Side-chain substitutions in a nanobody against GrpE

The target is the bacterial heat shock protein and molecular chaperone GrpE: MTDPIKVTKAYLDILNQVFEIEKKLSALQEPNSIHRNVNKLKEIMEQGLGLQGGDDTPGFVYHNPIGEDYNITRTDCEASIAGDSTENLQITEVIKPIIRLQGAGASFIVQKAVVVVKAKNNQ

The starting binder is a nanobody of 116 residues: QLQLVESGGGLVQAGGSLRLSCTASGSYMTSGWFRQGPGKEREFVAVITRQMLFTYYADSVKGRFTISRDNAKNTLYLQMNSLKSEDTAVYYCAAKAQRAVPWGVWGKGTRVTVSS

Predicted complex (target, then binder):
């Protein structure tokens, strides 16, 4: 019997790679058909495989927190501070996204984002 | 309407074990266990999909707790081993009633108290 914990970890690893590809494609200035393939991969991974008997994925979705405010009360990110200030921090780089298990009335973090934060008030 | 009823809670010494059950009035999709300790927010414990291909555990319970389900009995289980005082909480089961419906069905909870 396949180990469900290992299958779940593999699923998260794949979803993180889809995020990485999406991030790199967003940095390109020229449109190309690869965006369509990445969007389809994201849909497949987030919606599941459609196996008989219903929902065979845990319903994981990722969120890219780039540009959001950061403070120490935030529980969805692991942050490294760039620069000397610890006040008025903003997320300037996202290495790993937030991955949540989503549902009505509930949203649970299954992976914290790994981010770099920097003070908003520098030039 | 889908209803969930938890059972199996109680008082147990640290290091002990308990098995929680959640019996559903009908079939359901992805389901999981959640808990709320004294003075804490409700937190995720474990989730399992209908075909049991995917499970996920909170870091605080990995290696100690095991989620499982018996679809023929419409029952979700949580085997809790090596219990610690910080595992004291009201434990809730929750489920999606159908694939396209968000998580919206919750049980009333069962209390687990771990004494030293």
């Amino acid at each position: 019997m396949t180990d469900p914990i290992k299958v779940t970890k593999a699923y998260l690893d794949i979803l993180n790679q889809v995020f990485e590809i999406e991030k790199k494609l967003s940095a390109l200035q020229e449109p190309n058909s690869i965006h369509r393939n990445v969007n389809k991969l994201k849909e497949i991974m987030e919606q599941g495989l459609g196996l008989q008997g219903g929902d065979d994925t845990p319903g994981f979705v990722y969120h890219n927190p780039i540009g959001e405010d950061y403070n120490i009360t935030r529980t969805d990110c692991e942050a490294s501070i760039a620069g000397d200030s610890t006040e008025n921090l903003q997320i300037t780089e996202v290495i790993k996204p937030i991955i949540r298990l989503q549902g009505a009335g509930a949203s649970f973090i299954v992976q914290k984002a790994v981010v770099v934060v920097k003070a908003k008030n520098n030039q | 309407q889908l209803q969930l009823v938890e059972s199996g809670g109680g008082l147990v010494q640290a290091g002990g074990s308990l098995r929680l059950s959640c019996t559903a009035s009908g079939s359901y999709m992805t389901s999981g266990w959640f808990r709320q300790g004294p003075g804490k927010e409700r937190e995720f414990v474990a989730v399992i999909t209908r075909q049991m291909l995917f499970t996920y555990y909170a870091d605080s319970v990995k290696g100690r707790f095991t989620i499982s389900r018996d679809n023929a009995k419409n029952t979700l289980y949580l085997q809790m081993n090596s219990l610690k005082s910080e595992d004291t909480a009201v434990y809730y089961c929750a489920a999606k009633a159908q694939r396209a419906v968000p998580w919206g069905v919750w049980g009333k909870g069962t209390r687990v108290t771990v004494s030293s």

The site spans a target helix running through P4 to L12, strand residues F60 and L101, and loop residues within G48 to G59 and Q102 to V110. Numbering is sequential along each chain and follows no antibody scheme. All structures and binding effects here are computed, and only experiment could confirm them.

The first step is V to I at position 47, in a starting design whose placement on the target is uncertain. In comparison to the start, the variant shows a gain in predicted affinity and becomes the current lead. I47 rests against target F60 and L101, and its extra carbon probably fills out this hydrophobic contact.

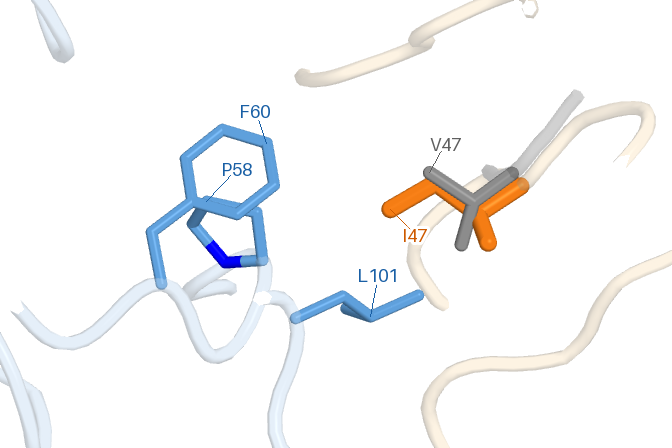
V to I at position 47, with the old side chain gray, the new one orange, and target P58, F60 and L101 blue. These views use one predicted model apiece and draw its polar contacts as dashes; the text goes by what most predictions agree on, which may be fewer bonds.

Next comes P to W at position 102, where proline makes no consistent target contact. The computed verdict is strongly detrimental, and the lead stands. The variant has no reliable binding geometry, leaving no contacts to explain the loss.

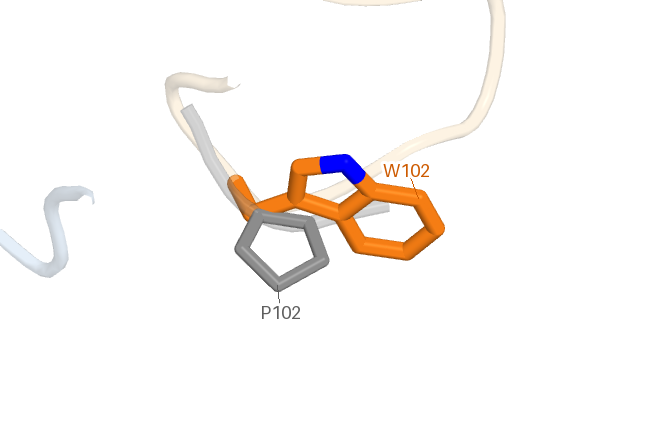
P to W at position 102, overlaid on the earlier design's pose, with no target residue near enough to draw.

M to Y at position 52 replaces a residue that only grazes target P4 and D56. Put simply, the binder is predicted to stick far less tightly, so methionine stays. No dependable pose emerges; perhaps a rigid ring cannot fit where a flexible chain does.

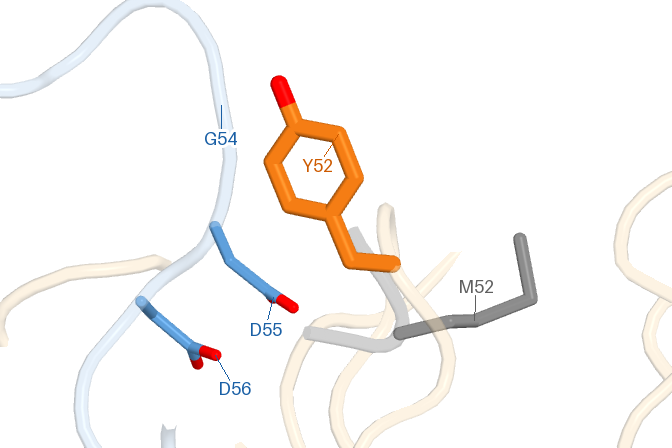
M to Y at position 52, with target G54, D55 and D56.

T to I at position 55 alters a residue that lies against target P4 and makes a backbone hydrogen bond to target T8. With isoleucine, the binder is expected to hold more firmly, and this becomes the current lead. Both contacts persist, so they do not explain the gain. Elsewhere, binder F34 and R99 pick up target L101 and G54 respectively, while binder T49 leaves target P58 and binder L53 loses its backbone bond to target D56.

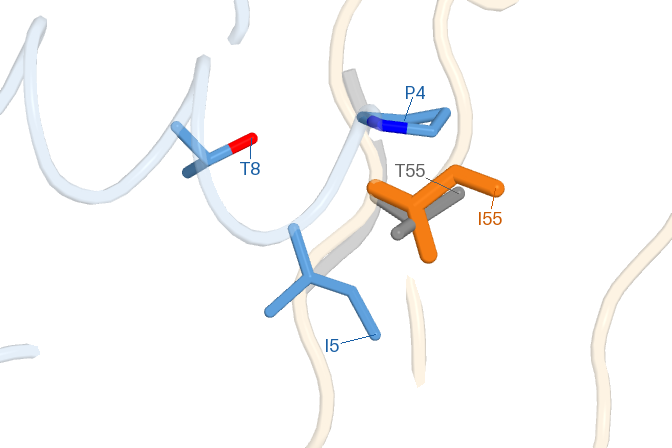
T to I at position 55, with target P4, I5 and T8.

F to N at position 54 exchanges a ring lying among target V7, T8, Y11, D56, T57 and P58. Compared with the current lead, the variant shows a large loss of predicted affinity and is set aside. It cannot be placed with confidence, probably because a small amide cannot bridge helix and loop as the ring does.

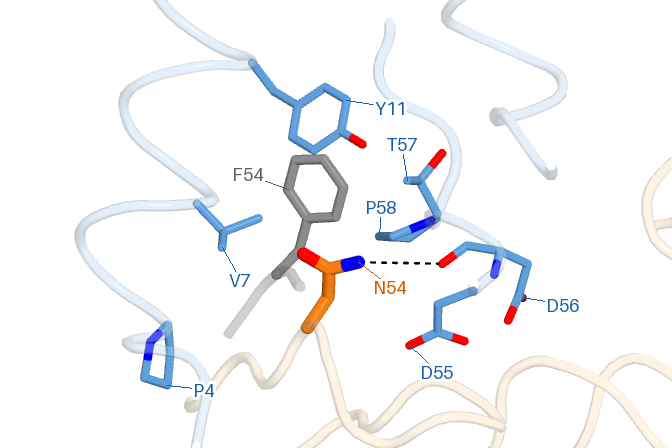
F to N at position 54, with target residues including V7, Y11, T57 and P58.

I to E at position 47 changes the side chain touching target P58, F60 and L101. The predicted verdict is severely detrimental, and isoleucine is kept. The pose becomes uncertain, consistent with the cost of burying a charge against nonpolar residues.

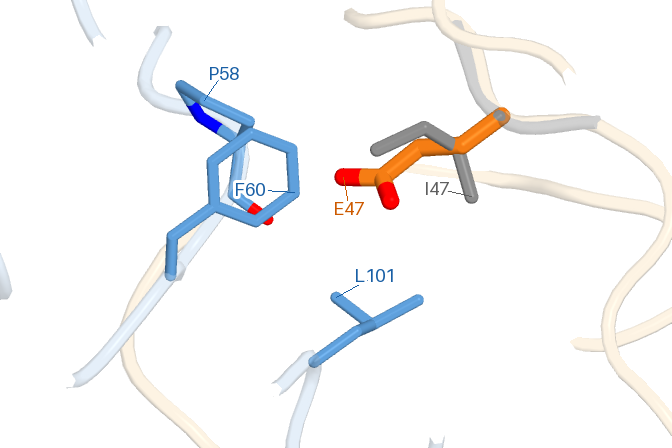
I to E at position 47, overlaid on the earlier design's pose, with target P58, F60 and L101.

I to P at position 55 revisits the contact with target P4 and the backbone bond to target T8. In short, the modelled binder sticks much less tightly, and the lead is unchanged. No clear binding mode remains. Proline restricts the backbone and lacks an amide hydrogen, either of which could disrupt that bond.

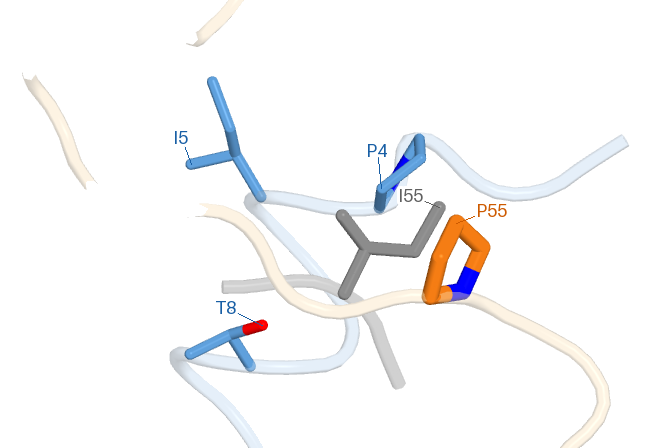
I to P at position 55, with target P4, I5 and T8.

L to D at position 53 affects a residue that brushes target P4 and V7. With aspartate, the binder is predicted to hold less firmly, so leucine remains. The light contacts survive and binder I55 reaches target I5, but binder Y56 loses its hydrogen bond to target V110. A polar group may suit this nonpolar edge poorly.

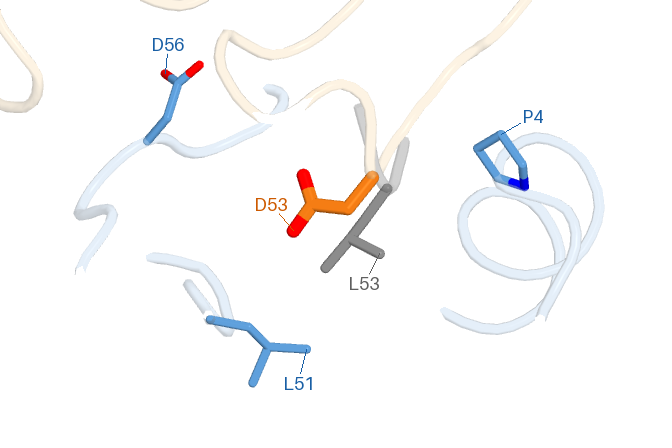
L to D at position 53, with target P4, L51 and D56.

L to N at position 53 puts a neutral amide in place of the same leucine beside target P4 and V7. Relative to the current lead, predicted affinity falls, and the variant is dropped. N53 still skims both residues, while binder I55 adds contact with target I5 and a backbone bond with target P4. Since both replacements lose, reduced hydrophobicity is a likelier cause than charge alone.

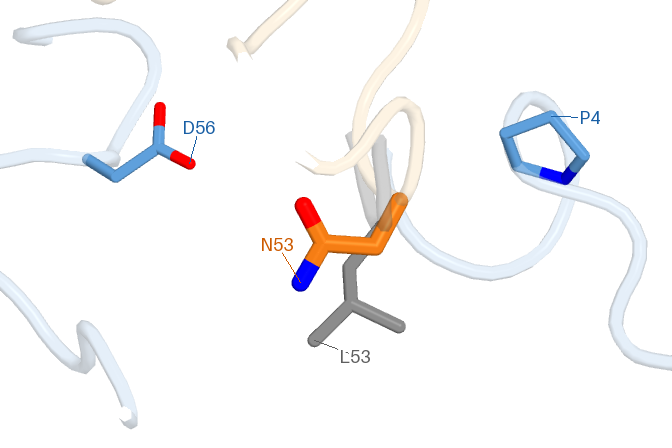
L to N at position 53, with target P4 and D56.

Y to A at position 56 replaces a tyrosine that meets target T8, L12, F60 and V110 and hydrogen bonds to the V110 backbone. The substitution is computed to be highly detrimental and is not kept. Alanine scarcely reaches target T8, and binder W103 loses its contacts with target L101, G103 and A104. The ring therefore seems to steady the wider interface.

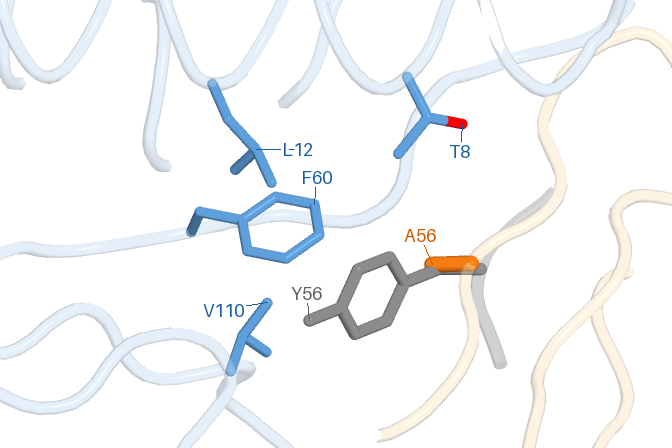
Y to A at position 56, with target T8, L12, F60 and V110.

F to E at position 54 returns to the ring between the target helix and loop residues D56 to P58. Simply put, the binder is expected to stick far more weakly, and phenylalanine stays. As with asparagine, no trustworthy pose results, suggesting a need for nonpolar bulk.

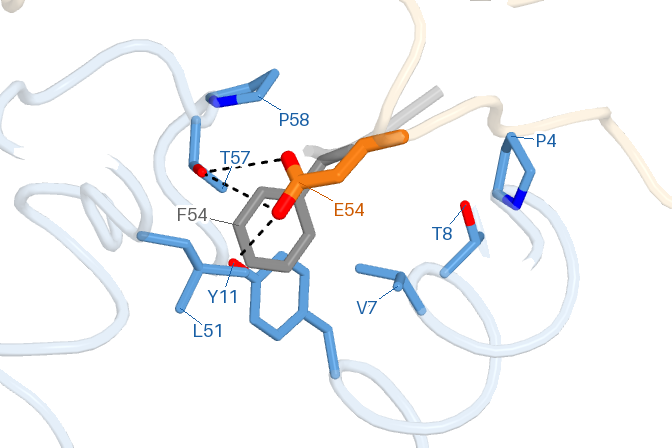
F to E at position 54, with target residues including V7, T8, Y11 and P58.

Q to F at position 51 changes a residue resting on target D56. With phenylalanine, the modelled binder holds about as firmly, and the lead keeps glutamine. F51 lies against target G54 and D55 and makes a backbone hydrogen bond to the latter, apparently an even trade.

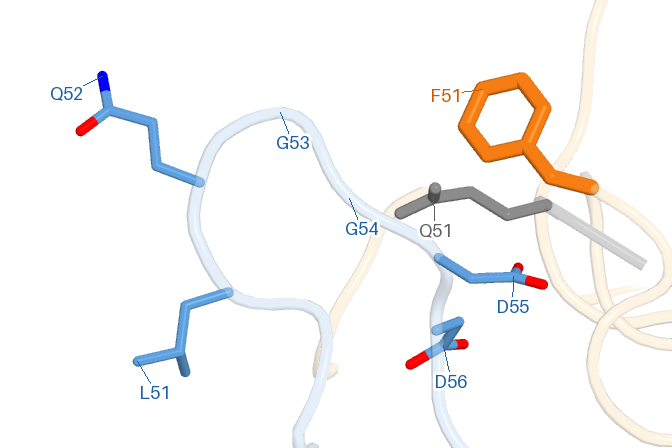
Q to F at position 51, with the target loop from L51 to D56.

I to F at position 55 brings a ring to the residue touching target P4 and bonded to target T8. Against the current lead, the variant shows a steep drop in predicted affinity and is discarded. Its placement is unresolved; the ring may be too bulky beside the helix.

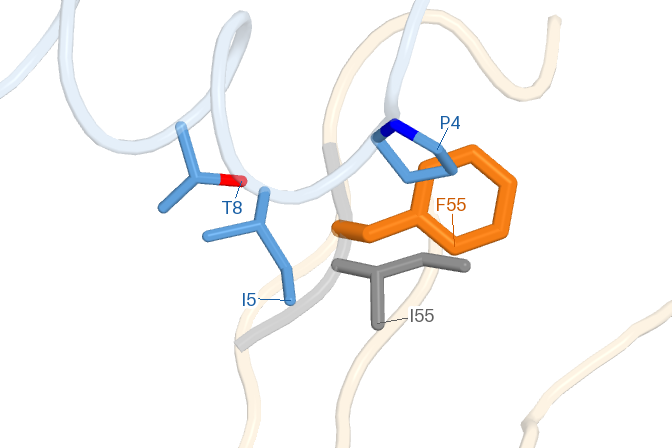
I to F at position 55, with target P4, I5 and T8.

Y to N at position 56 again replaces the tyrosine contacting target T8, L12, F60 and V110. The computed verdict is detrimental, so tyrosine is retained. N56 keeps target T8 and F60 but misses L12 and V110, which may explain a loss milder than with alanine. Among other shifts, binder R99 gains a salt bridge with target D55 and binder F44 leaves target F108.

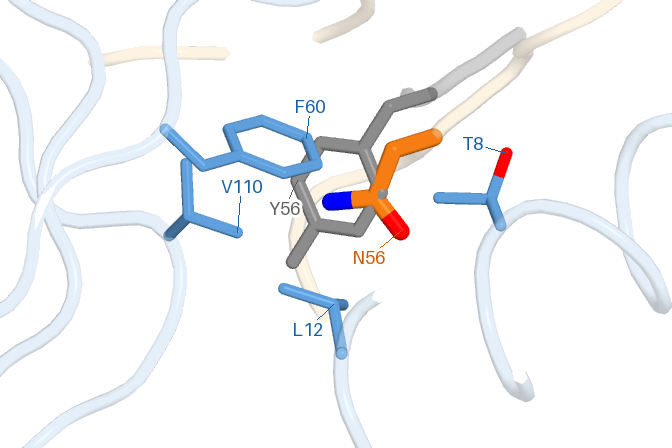
Y to N at position 56, with target T8, L12, F60 and V110.

T to L at position 49 enlarges a side chain that sits against target T57. In plain terms, the binder is predicted to stick much less tightly, and threonine stays. No convincing pose is found, possibly because space beside the loop is limited.

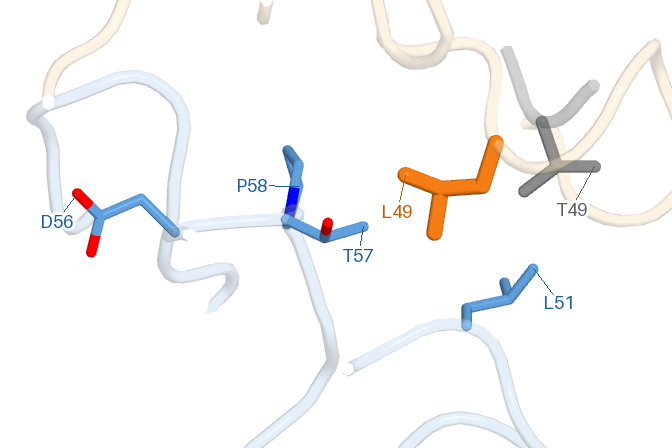
T to L at position 49, with target L51, D56, T57 and P58.

T to H at position 49 changes the same neighbor of target T57. With histidine, the binder is expected to hold less firmly, and the lead stands. H49 hydrogen bonds to the backbone of target D55, and binder I55 gains helix contacts. However, binder I47 loses target F60 and binder F54 loses target V7 and T8, again suggesting that a larger residue disturbs the fit.

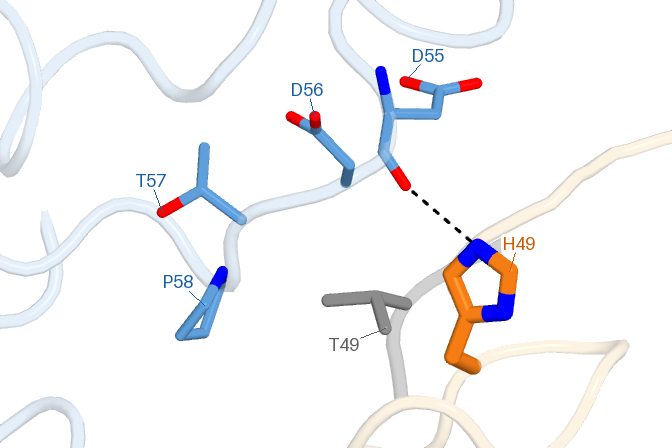
T to H at position 49, with target D55, D56, T57 and P58.

P to W at position 102 is now made in the current lead, where proline lightly touches target A104. In comparison to that lead, the variant gains predicted affinity and replaces it. W102 lies against target T57, G59, Q102 and G103 and hydrogen bonds to Q102, plausibly bridging the two loops. Among other changes, binder F54 gains target L49, while binder W103 loses a backbone bond with target A104. Only isoleucine at position 55 distinguishes this variant from the earlier W102 design, so the benefit appears to depend on it.

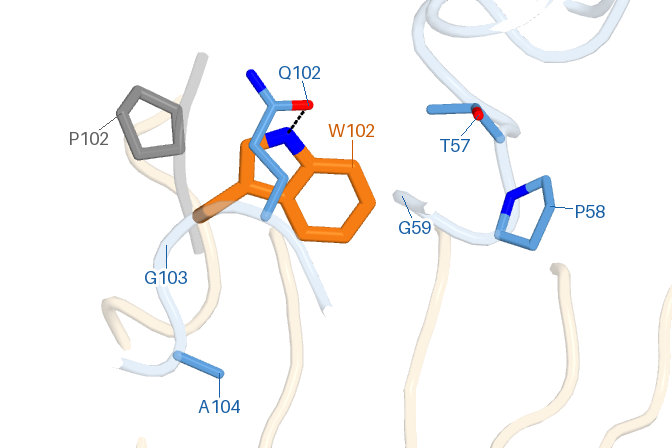
P to W at position 102, with target T57, P58, G59, Q102, G103 and A104.

The best design of the series carries I47, I55 and W102: QLQLVESGGGLVQAGGSLRLSCTASGSYMTSGWFRQGPGKEREFVAIITRQMLFIYYADSVKGRFTISRDNAKNTLYLQMNSLKSEDTAVYYCAAKAQRAVWWGVWGKGTRVTVSS

Its predicted binding is far better than that of the start, although the modelled interface is only moderately certain.

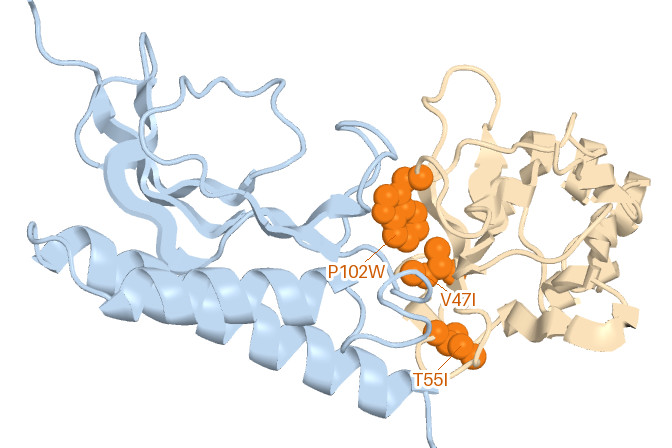
The whole complex, with the target pale blue, the binder pale orange, and side chains that differ from the start as orange spheres.

For this target, the predictions favor a binder with a hydrophobic and aromatic center: isoleucine at position 47 against target F60 and L101, phenylalanine at 54 between helix and loop, and tyrosine at 56 reaching target L12 and V110. Around it they favor a small threonine at 49, methionine at 52, leucine at 53 and isoleucine at 55, while position 51 accepts glutamine or phenylalanine. Tryptophan at 102 is favored alongside isoleucine at 55, but not threonine. They disfavor charge at 47, polar replacements at 53 and 54, smaller residues at 56, larger ones at 49, aromatic rings at 52 and 55, and proline at 55.